# Mutating a nanobody against a DUF2789 domain-containing protein

The target was a DUF2789 domain-containing protein.

Target sequence: MEAPIHKFSELFKQLGLPDDPLGIDQFITSHSPLKGDVKLVDAPFWNDAQRGFLKQSIEEDADWAELFDQLNEALRRPRK

Starting nanobody sequence: EVQLVESGGGLVQPGGSLRLSCAASGFTFSYLGMSWVRQAPGKGLEWIGRIYLSGSTKYNPSLKSLVTISRDNSKNTLYLQMNSLRAEDTATYYCARGAWPSYGGYIDTSGYWGQGTTVTVSS

Predicted starting complex, target first:
């Protein structure tokens, strides 16, 4: 198996968000569930810079795209 | 309710080919990536590969020459094409929304999985 080049905490750091495990969990909890008819890149909680980074990363950097893929799933699971 | 239903399994001879399908419902299929995972009898889970939102694919290096993952968003269906099948490819094959490989080979088993479809490679 392979290790990712980028870590989940590095994704949150690039987004300018708290990047520790608690901060990551709070972000996901606060914004879950993302509406089923909303693409991740179109979510209302991104600012313009964050949205631009998401778009560029999905198209240009497979390792960032993988981490956004994981965030996308995490935001759509029901939180209990 | 999210449902994933695999189909297309069965008995196939060594050297044969088989295409598995995974029908998805209860969510917007095109907005998420999807993985295939298999489990041979008495063995642990083995990640096969994943198709991402961009349409790009990533495969387990030991399997990449034997498998191809594709999807049809208009039919909400994920596919796994397998070629040159061998007896060691006998397993139950699952589709999943999650199931990324972790460092050290661990597969996160949380999230939504299908019930699996069984492939037996035998003469």
């Amino acid at each position: 198996m392979e290790a990712p080049i980028h870590k989940f905490s590095e994704l949150f750091k690039q987004l300018g968000l708290p990047d520790d495990p608690l901060g990551i969990d709070q972000f996901i909890t606060s914004h879950s569930p993302l509406k089923g008819d909303v693409k991740l890149v179109d979510a209302p909680f991104w600012n313009d810079a964050q949205r631009g980074f998401l778009k560029q990363s999905i198209e240009e950097d497979a390792d960032w795209a993988e981490l956004f893929d994981q965030l996308n799933e995490a935001l759509r699971r029901p939180r209990k | 309710e999210v449902q994933l239903v695999e189909s297309g399994g069965g008995l196939v001879q060594p050297g044969g080919s088989l295409r598995l399908s995974c029908a998805a419902s209860g969510f917007t299929f095109s907005y998420l990536g999807m993985s295939w995972v298999r489990q041979a009898p008495g063995k642990g889970l083995e990640w096969i590969g994943r198709i991402y939102l961009s349409g790009s694919t990533k495969y387990n290096p030991s399997l990449k020459s034997l498998v191809t993952i594709s999807r049809d968003n208009s039919k909400n269906t994920l596919y796994l094409q397998m070629n040159s099948l061998r007896a060691e490819d006998t397993a139950t094959y699952y589709c999943a929304r999650g199931a990324w490989p972790s460092y050290g080979g661990y597969i996160d088993t949380s999230g939504y999985w299908g019930q699996g479809t069984t492939v037996t490679v035998s003469s």

All structures and outcomes described here were computed, so each change in affinity is a prediction rather than a measurement.

## Design 1: Thr28Asn + Leu32Ile

In the nanobody's CDR1, Thr28 hydrogen-bonded to the backbone of target Gly36, and Leu32 rested against target Arg76. Mutating both left predicted affinity essentially unchanged. Asn28 and Ile32 reproduced those contacts, probably because each kept its predecessor's character. Binder Leu53 also reached target Asp69 and Asn72, without evident benefit. The starting sequence remained the template, the best design so far and the basis for further mutations.

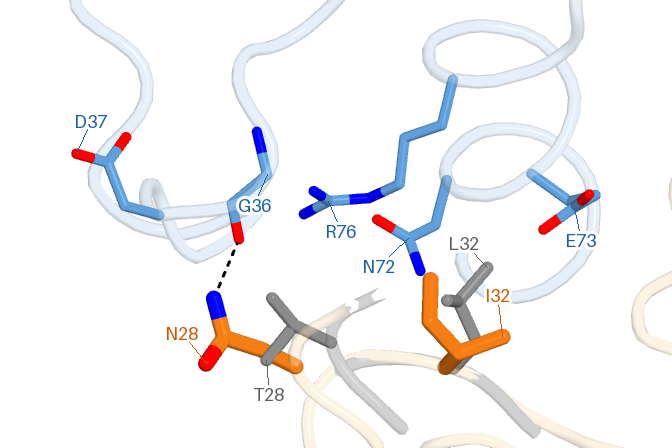
Thr28Asn and Leu32Ile near target Gly36, Asp37 and Arg76, with old side chains gray, new ones orange and target residues blue. Dashes in these pictures mark polar contacts in a single prediction; a bond that most other predictions lack is treated as absent in the text.

## Design 2: Tyr52Phe + Trp100Ser + Tyr103Trp

Tyr52 in CDR2 lay against target Glu66 and Asp69. In CDR3, Trp100 covered target Asp69, Gln70 and Glu73, hydrogen-bonding to the aspartate, while Tyr103 touched target Ala3. Predicted affinity decreased, and no reliable binding arrangement emerged. Losing the broad indole ring was a plausible cause, although the three effects could not be separated.

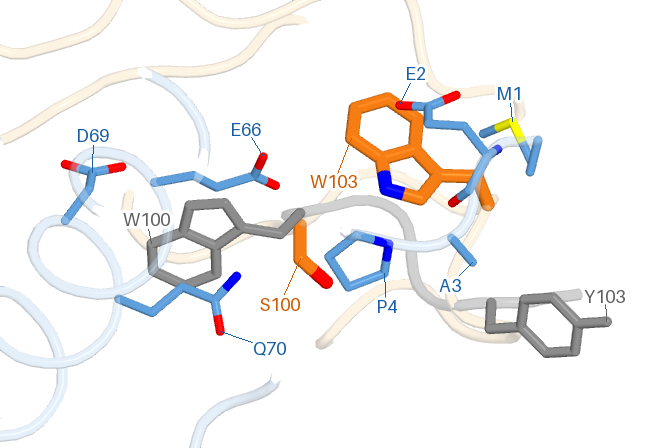
Trp100Ser and Tyr103Trp, superimposed on the template's pose, near target Ala3, Asp69 and Gln70.

## Design 3: Ser110Lys

Ser110 in CDR3 formed a hydrogen bond with target Arg77. With lysine, predicted affinity held steady, and the template stayed. Lys110 only grazed the arginine, suggesting that the serine's bond had contributed little.

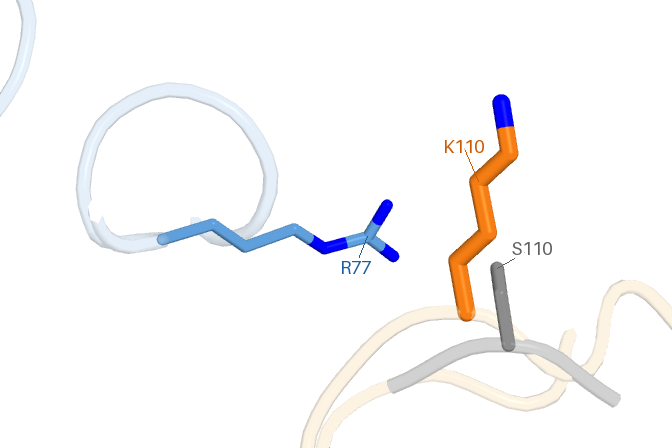
Ser110Lys beside target Arg77.

## Design 4: Thr28Ile + Ser110Gly

Binder Thr28 and Ser110 hydrogen-bonded to target Gly36 and Arg77, respectively. Replacing them increased predicted affinity, and this design became the template. Ile28 settled against target Asp37. Gly110 hardly touched target Arg77, but binder Asp108 gained a salt bridge to it. The new packing and charge pairing may both have helped.

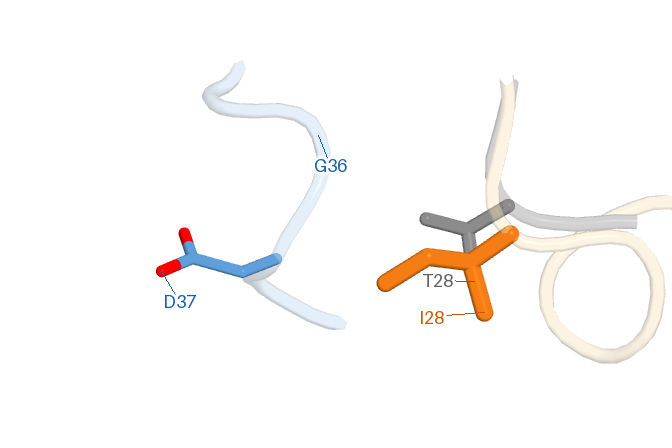
Thr28Ile beside target Gly36 and Asp37.

## Design 5: Trp100Arg + Pro101Ile

Binder Trp100 spanned the helical target residues Asp69, Gln70 and Glu73, while neighbouring Pro101 brushed target Met1. Predicted affinity decreased sharply, and the nanobody could not be placed with confidence. Arginine complements an acidic surface in charge, but may have been a poor substitute for a broad ring. Removing proline could also have loosened CDR3.

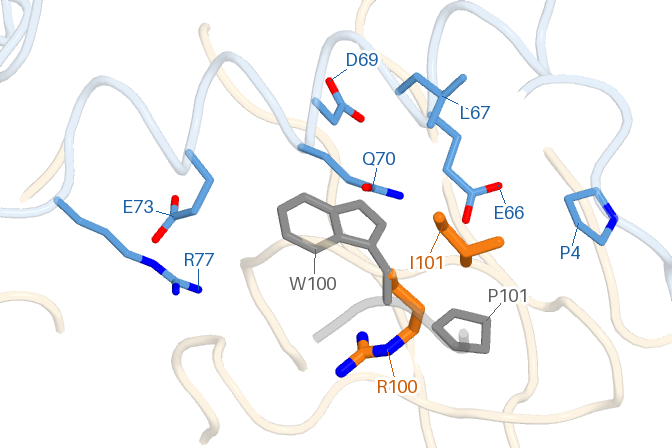
Trp100Arg and Pro101Ile with target Glu66, Asp69, Gln70 and Glu73.

## Design 6: Leu32Phe + Lys58Ser

Binder Leu32 contacted target Glu73 and Arg76, and Lys58 in CDR2 formed a salt bridge with target Glu66. The result was a decrease in predicted affinity. Phe32 retained only the arginine contact, Ser58 had no lasting partner, and binder Arg97 lost its packing against target Glu73. Either the missing charge pair or the bulkier ring could have been responsible.

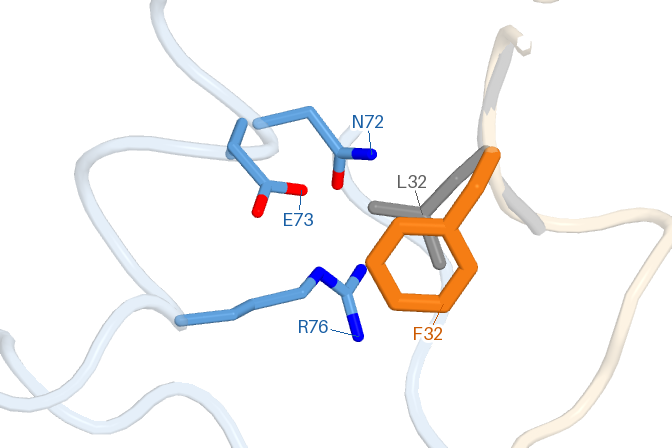
Leu32Phe near target Asn72, Glu73 and Arg76.

## Design 7: Ile28Lys + Leu32Tyr + Trp100Tyr

In the template, Ile28 touched target Asp37, Leu32 met target Glu73 and Arg76, and Trp100 lay across target Asp69, Gln70 and Glu73. A large decrease in predicted affinity followed, with no dependable model of the complex. Tyrosine may have been unable to fill tryptophan's place, but the CDR1 mutations could also have contributed.

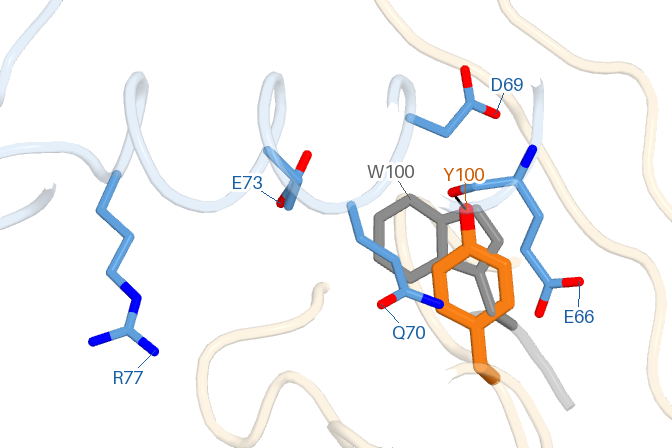
Trp100Tyr with target Asp69, Gln70 and Glu73.

## Design 8: Pro101Trp + Gly110Gln

Binder Pro101 and Gly110 made only glancing contact with target Met1 and Arg77, respectively. Enlarging both decreased predicted affinity. Trp101 packed against the methionine and Gln110 hydrogen-bonded to the arginine, but binder Asp108 lost its salt bridge and binder Leu32 its packing. The new contacts apparently did not repay what was displaced.

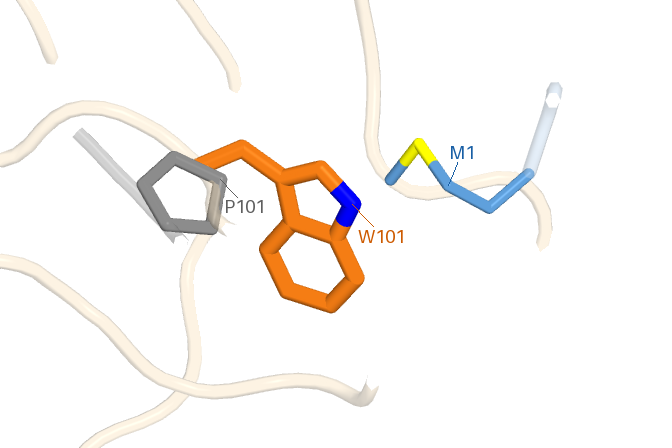
Pro101Trp beside target Met1.

## Design 9: Arg97His

At the base of CDR3, Arg97 lay against target Glu73 and formed a salt bridge with it. Predicted affinity increased, and His97 entered the template. Histidine kept the packing without the bridge. Meanwhile, binder Leu53 gained packing and a backbone hydrogen bond with target Asp69, and binder Lys58 packed against target Glu66. In this setting, the shorter side chain may have let CDR2 settle closer.

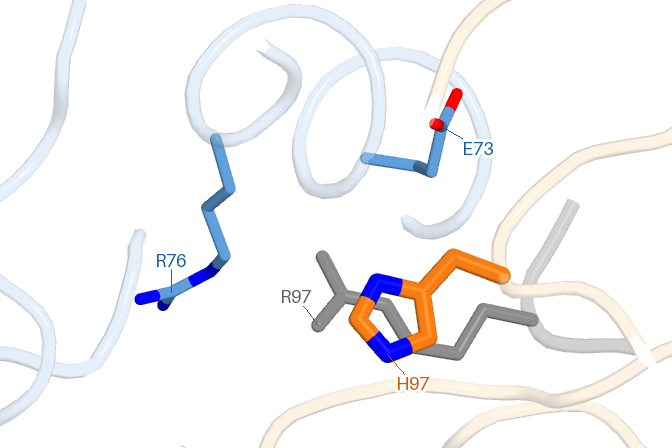
Arg97His near target Glu73 and Arg76.

## Design 10: Leu32Ser

Binder Leu32 still leaned on target Glu73 and Arg76. Serine decreased predicted affinity substantially. It scarcely reached target Asn72 and Arg76, and binder Lys58 lost its new packing. A hydrogen bond to target Glu73 passed from binder Trp100 to His97. This template seemed to depend on leucine's nonpolar bulk against the target helix.

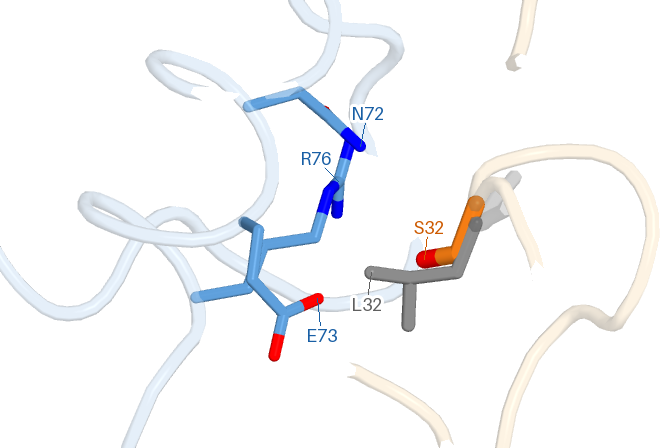
Leu32Ser near target Asn72, Glu73 and Arg76.

## Design 11: Gly104Ser

Gly104 in CDR3 had no persistent contact with the target. Predicted affinity was about the same with serine, which was not carried forward. Ser104 also found no partner, so the position probably just tolerated a small side chain.

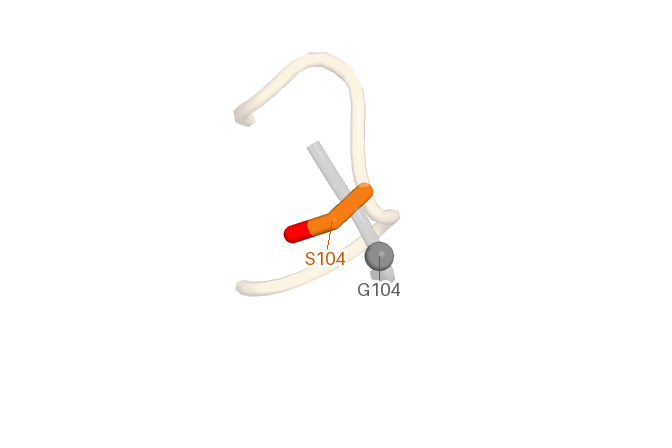
Gly104Ser, with no target residue near enough to show.

## Design 12: Phe29Ile + Leu32Ser + His97Arg

Phe29 in CDR1 made no stable target contact, whereas binder Leu32 touched target Glu73 and Arg76, and binder His97 touched the same glutamate. Together the mutations increased predicted affinity, giving a new template.

Ile29 stayed out of contact and Ser32 remained marginal, but Arg97 recovered its salt bridge and also packed against target Arg76. Target Gly36 gained packing from binder Phe27 and a backbone-to-backbone hydrogen bond with binder Ile28. Binder Trp100 switched its hydrogen bond from target Glu73 to Asp69. Arginine may have covered the surface that leucine vacated while Ile29 let CDR1 shift. Whatever the mechanism, a mutation that was costly alone was accommodated in new company.

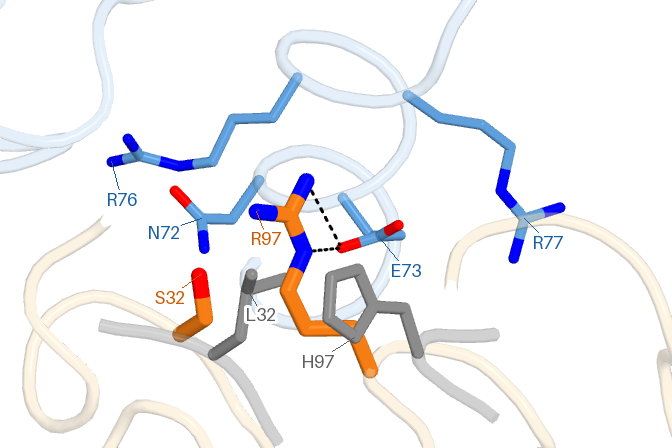
Leu32Ser and His97Arg near target Asn72, Glu73, Arg76 and Arg77.

## Design 13: Gly110Ser

Binder Gly110 now hydrogen-bonded to target Arg77 through its backbone. Restoring serine caused a steep decrease in predicted affinity. Ser110 also bonded to that arginine, so the contacts did not explain the loss. Glycine may have allowed a backbone shape less accessible to other residues.

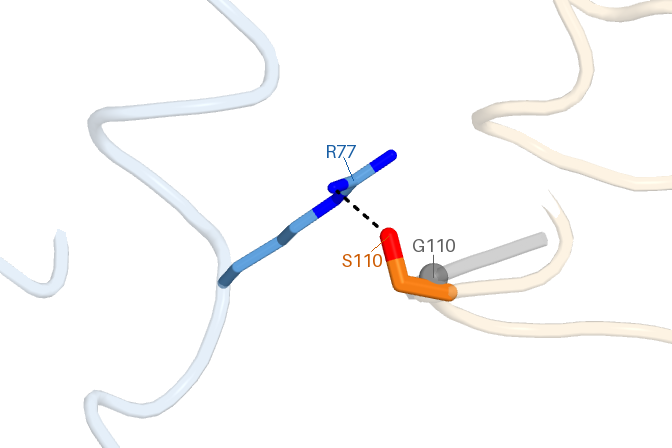
Gly110Ser beside target Arg77.

## Design 14: Phe27Val + Leu53His + Arg97Lys

On the binder, Phe27 touched target Gly36, Leu53 nestled among target Ile58, Asp69 and Asn72, and Arg97 engaged target Glu73 and Arg76. Predicted affinity decreased greatly, leaving no trustworthy pose. Smaller side chains at 27 and 97 and a polar ring at 53 might each have disrupted packing.

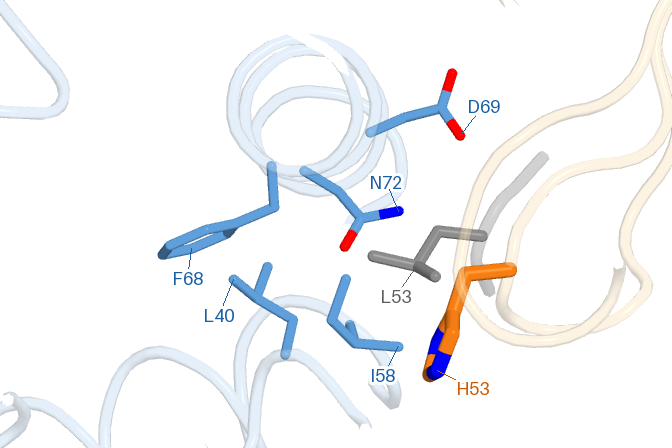
Leu53His, overlaid on the template's pose, near target Ile58, Asp69 and Asn72.

## Design 15: Arg50Leu

Arg50 in CDR2 formed a salt bridge with target Asp69. This single mutation decreased predicted affinity markedly. Leu50 made no lasting contact, and binder Phe27 and Ile28 lost their hold on target Gly36 and Asp37. Although the backbone of binder Gly98 gained a hydrogen bond to target Arg77, the lost charge pair appeared more important, perhaps because it oriented the whole nanobody.

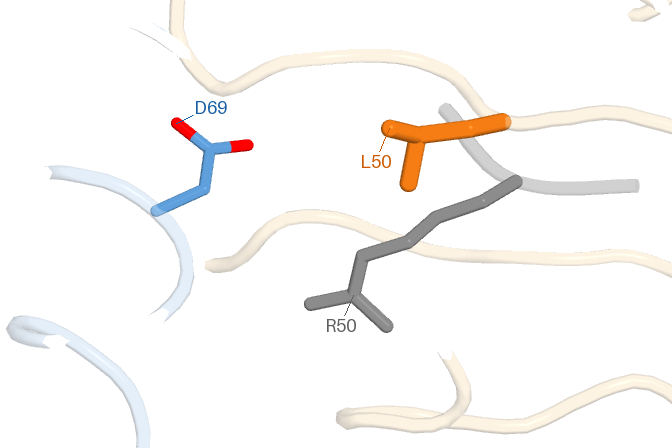
Arg50Leu beside target Asp69.

## Design 16: Pro101Phe

In this template, Pro101 rested against target Met1. With phenylalanine came a large decrease in predicted affinity. The ring merely skimmed target Glu66. Binder Tyr52 gained contacts with target Ala65 and Glu66, but CDR1 again released target Gly36 and Asp37. Proline's compact, rigid ring probably supported a CDR3 shape that let the other loops seat together.

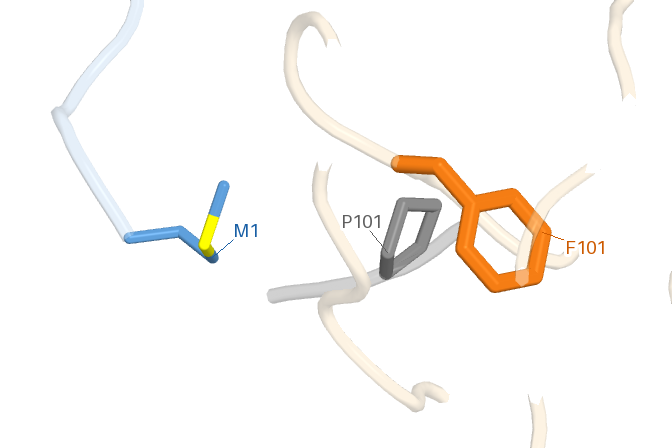
Pro101Phe with target Met1.

## Design 17: Phe27Tyr + Gly33Asn + Leu53Tyr

Binder Phe27 met target Gly36. The backbones of binder Gly33 and Leu53 hydrogen-bonded to target Asp69, and the leucine also fitted against target Ile58 and Asn72. Predicted affinity decreased severely, and the binding geometry became uncertain. Larger side chains may have crowded the aspartate's surroundings, though no mutation was tested alone.

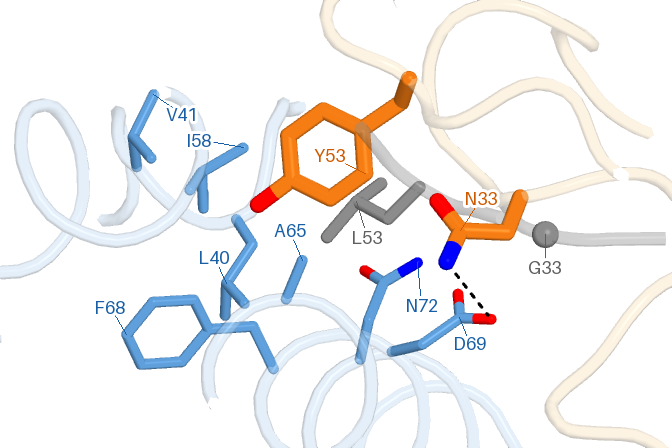
Gly33Asn and Leu53Tyr with target Ile58, Phe68, Asp69 and Asn72.

## Design 18: Lys58Tyr + Trp100Ser + Asp108Gln

Binder Lys58 and Asp108 formed salt bridges with target Glu66 and Arg77, respectively, and binder Trp100 covered the helix between them. The combination strongly decreased predicted affinity. Tyr58 found target Met1, Ser100 only brushed target Glu66, and Gln108 had no steady partner. Binder Pro101 and Tyr103 also lost packing at the target's N-terminus. Removing the charges and the indole together likely stripped away too much support.

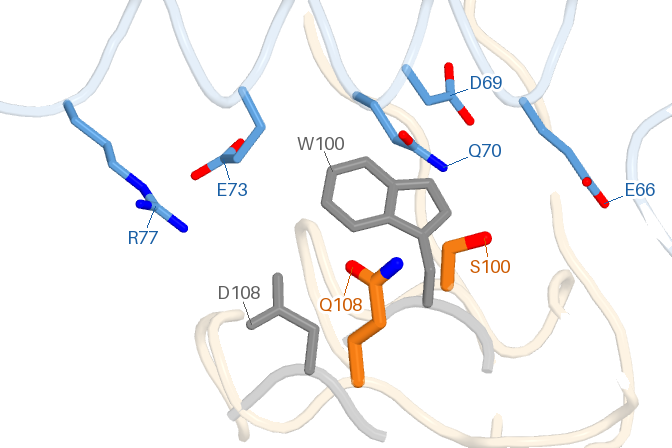
Trp100Ser and Asp108Gln near target Glu66, Asp69, Glu73 and Arg77.

## Design 19: Tyr52Lys

Binder Tyr52 lay against target Glu66 and Asp69. Predicted affinity showed no appreciable change, and the template was kept. Lys52 formed salt bridges with target Asp61 and Glu66, but binder Trp100 lost its hydrogen bond to target Asp69. Gains and losses may have cancelled, particularly since charged groups pay a price for shedding water.

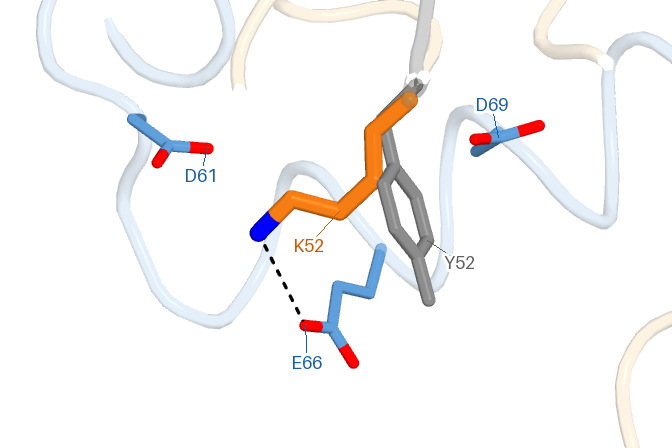
Tyr52Lys near target Asp61, Glu66 and Asp69.

## The final design

Design 12 was the best overall, differing from the start by Thr28Ile + Phe29Ile + Leu32Ser + Ser110Gly, with position 97 back at arginine. Its predicted affinity was far above that of the starting nanobody, although the modelled interface was only moderately confident.

Final sequence: EVQLVESGGGLVQPGGSLRLSCAASGFIISYSGMSWVRQAPGKGLEWIGRIYLSGSTKYNPSLKSLVTISRDNSKNTLYLQMNSLRAEDTATYYCARGAWPSYGGYIDTGGYWGQGTTVTVSS

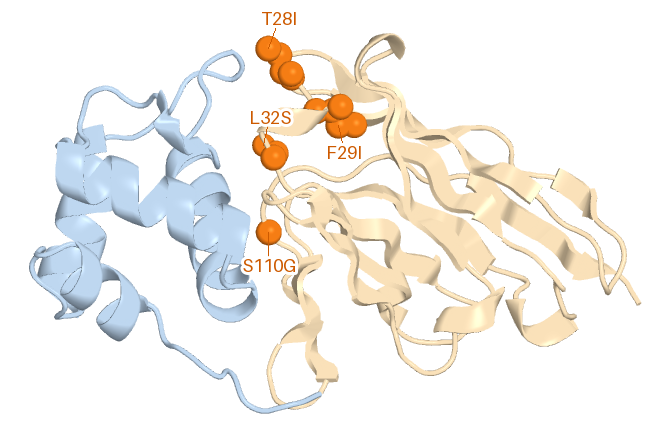
The final complex, with the target pale blue, the binder pale orange and side chains that differ from the start as orange spheres.

## What this target wants from a binder

The predictions favored a binder that matched the charges along the target helix: binder Lys58, Arg50, Arg97 and Asp108 paired with target Glu66, Asp69, Glu73 and Arg77, respectively. Arg50 had the clearest individual support. Target Asp69 formed the hub, also engaging the binder's Gly33 backbone, aliphatic Leu53 and aromatic Trp100. Every design that replaced Leu53 or Trp100 lost predicted affinity, though always alongside other mutations.

Around this core, the models preferred proline at binder position 101 and glycine at 110, with hydrophobic Phe27 and Ile28 against the target's Gly36–Asp37 loop. Position 32 depended on its neighbours: leucine was favored over serine alongside His97, whereas serine worked with Ile29 and Arg97. Position 52 accepted tyrosine or lysine.

The predictions argued against removing the charge at binder position 50, putting a bulky ring at 101, adding a side chain at 110 and, less certainly, enlarging 33 and 53. New contacts offered little when established ones were lost in exchange.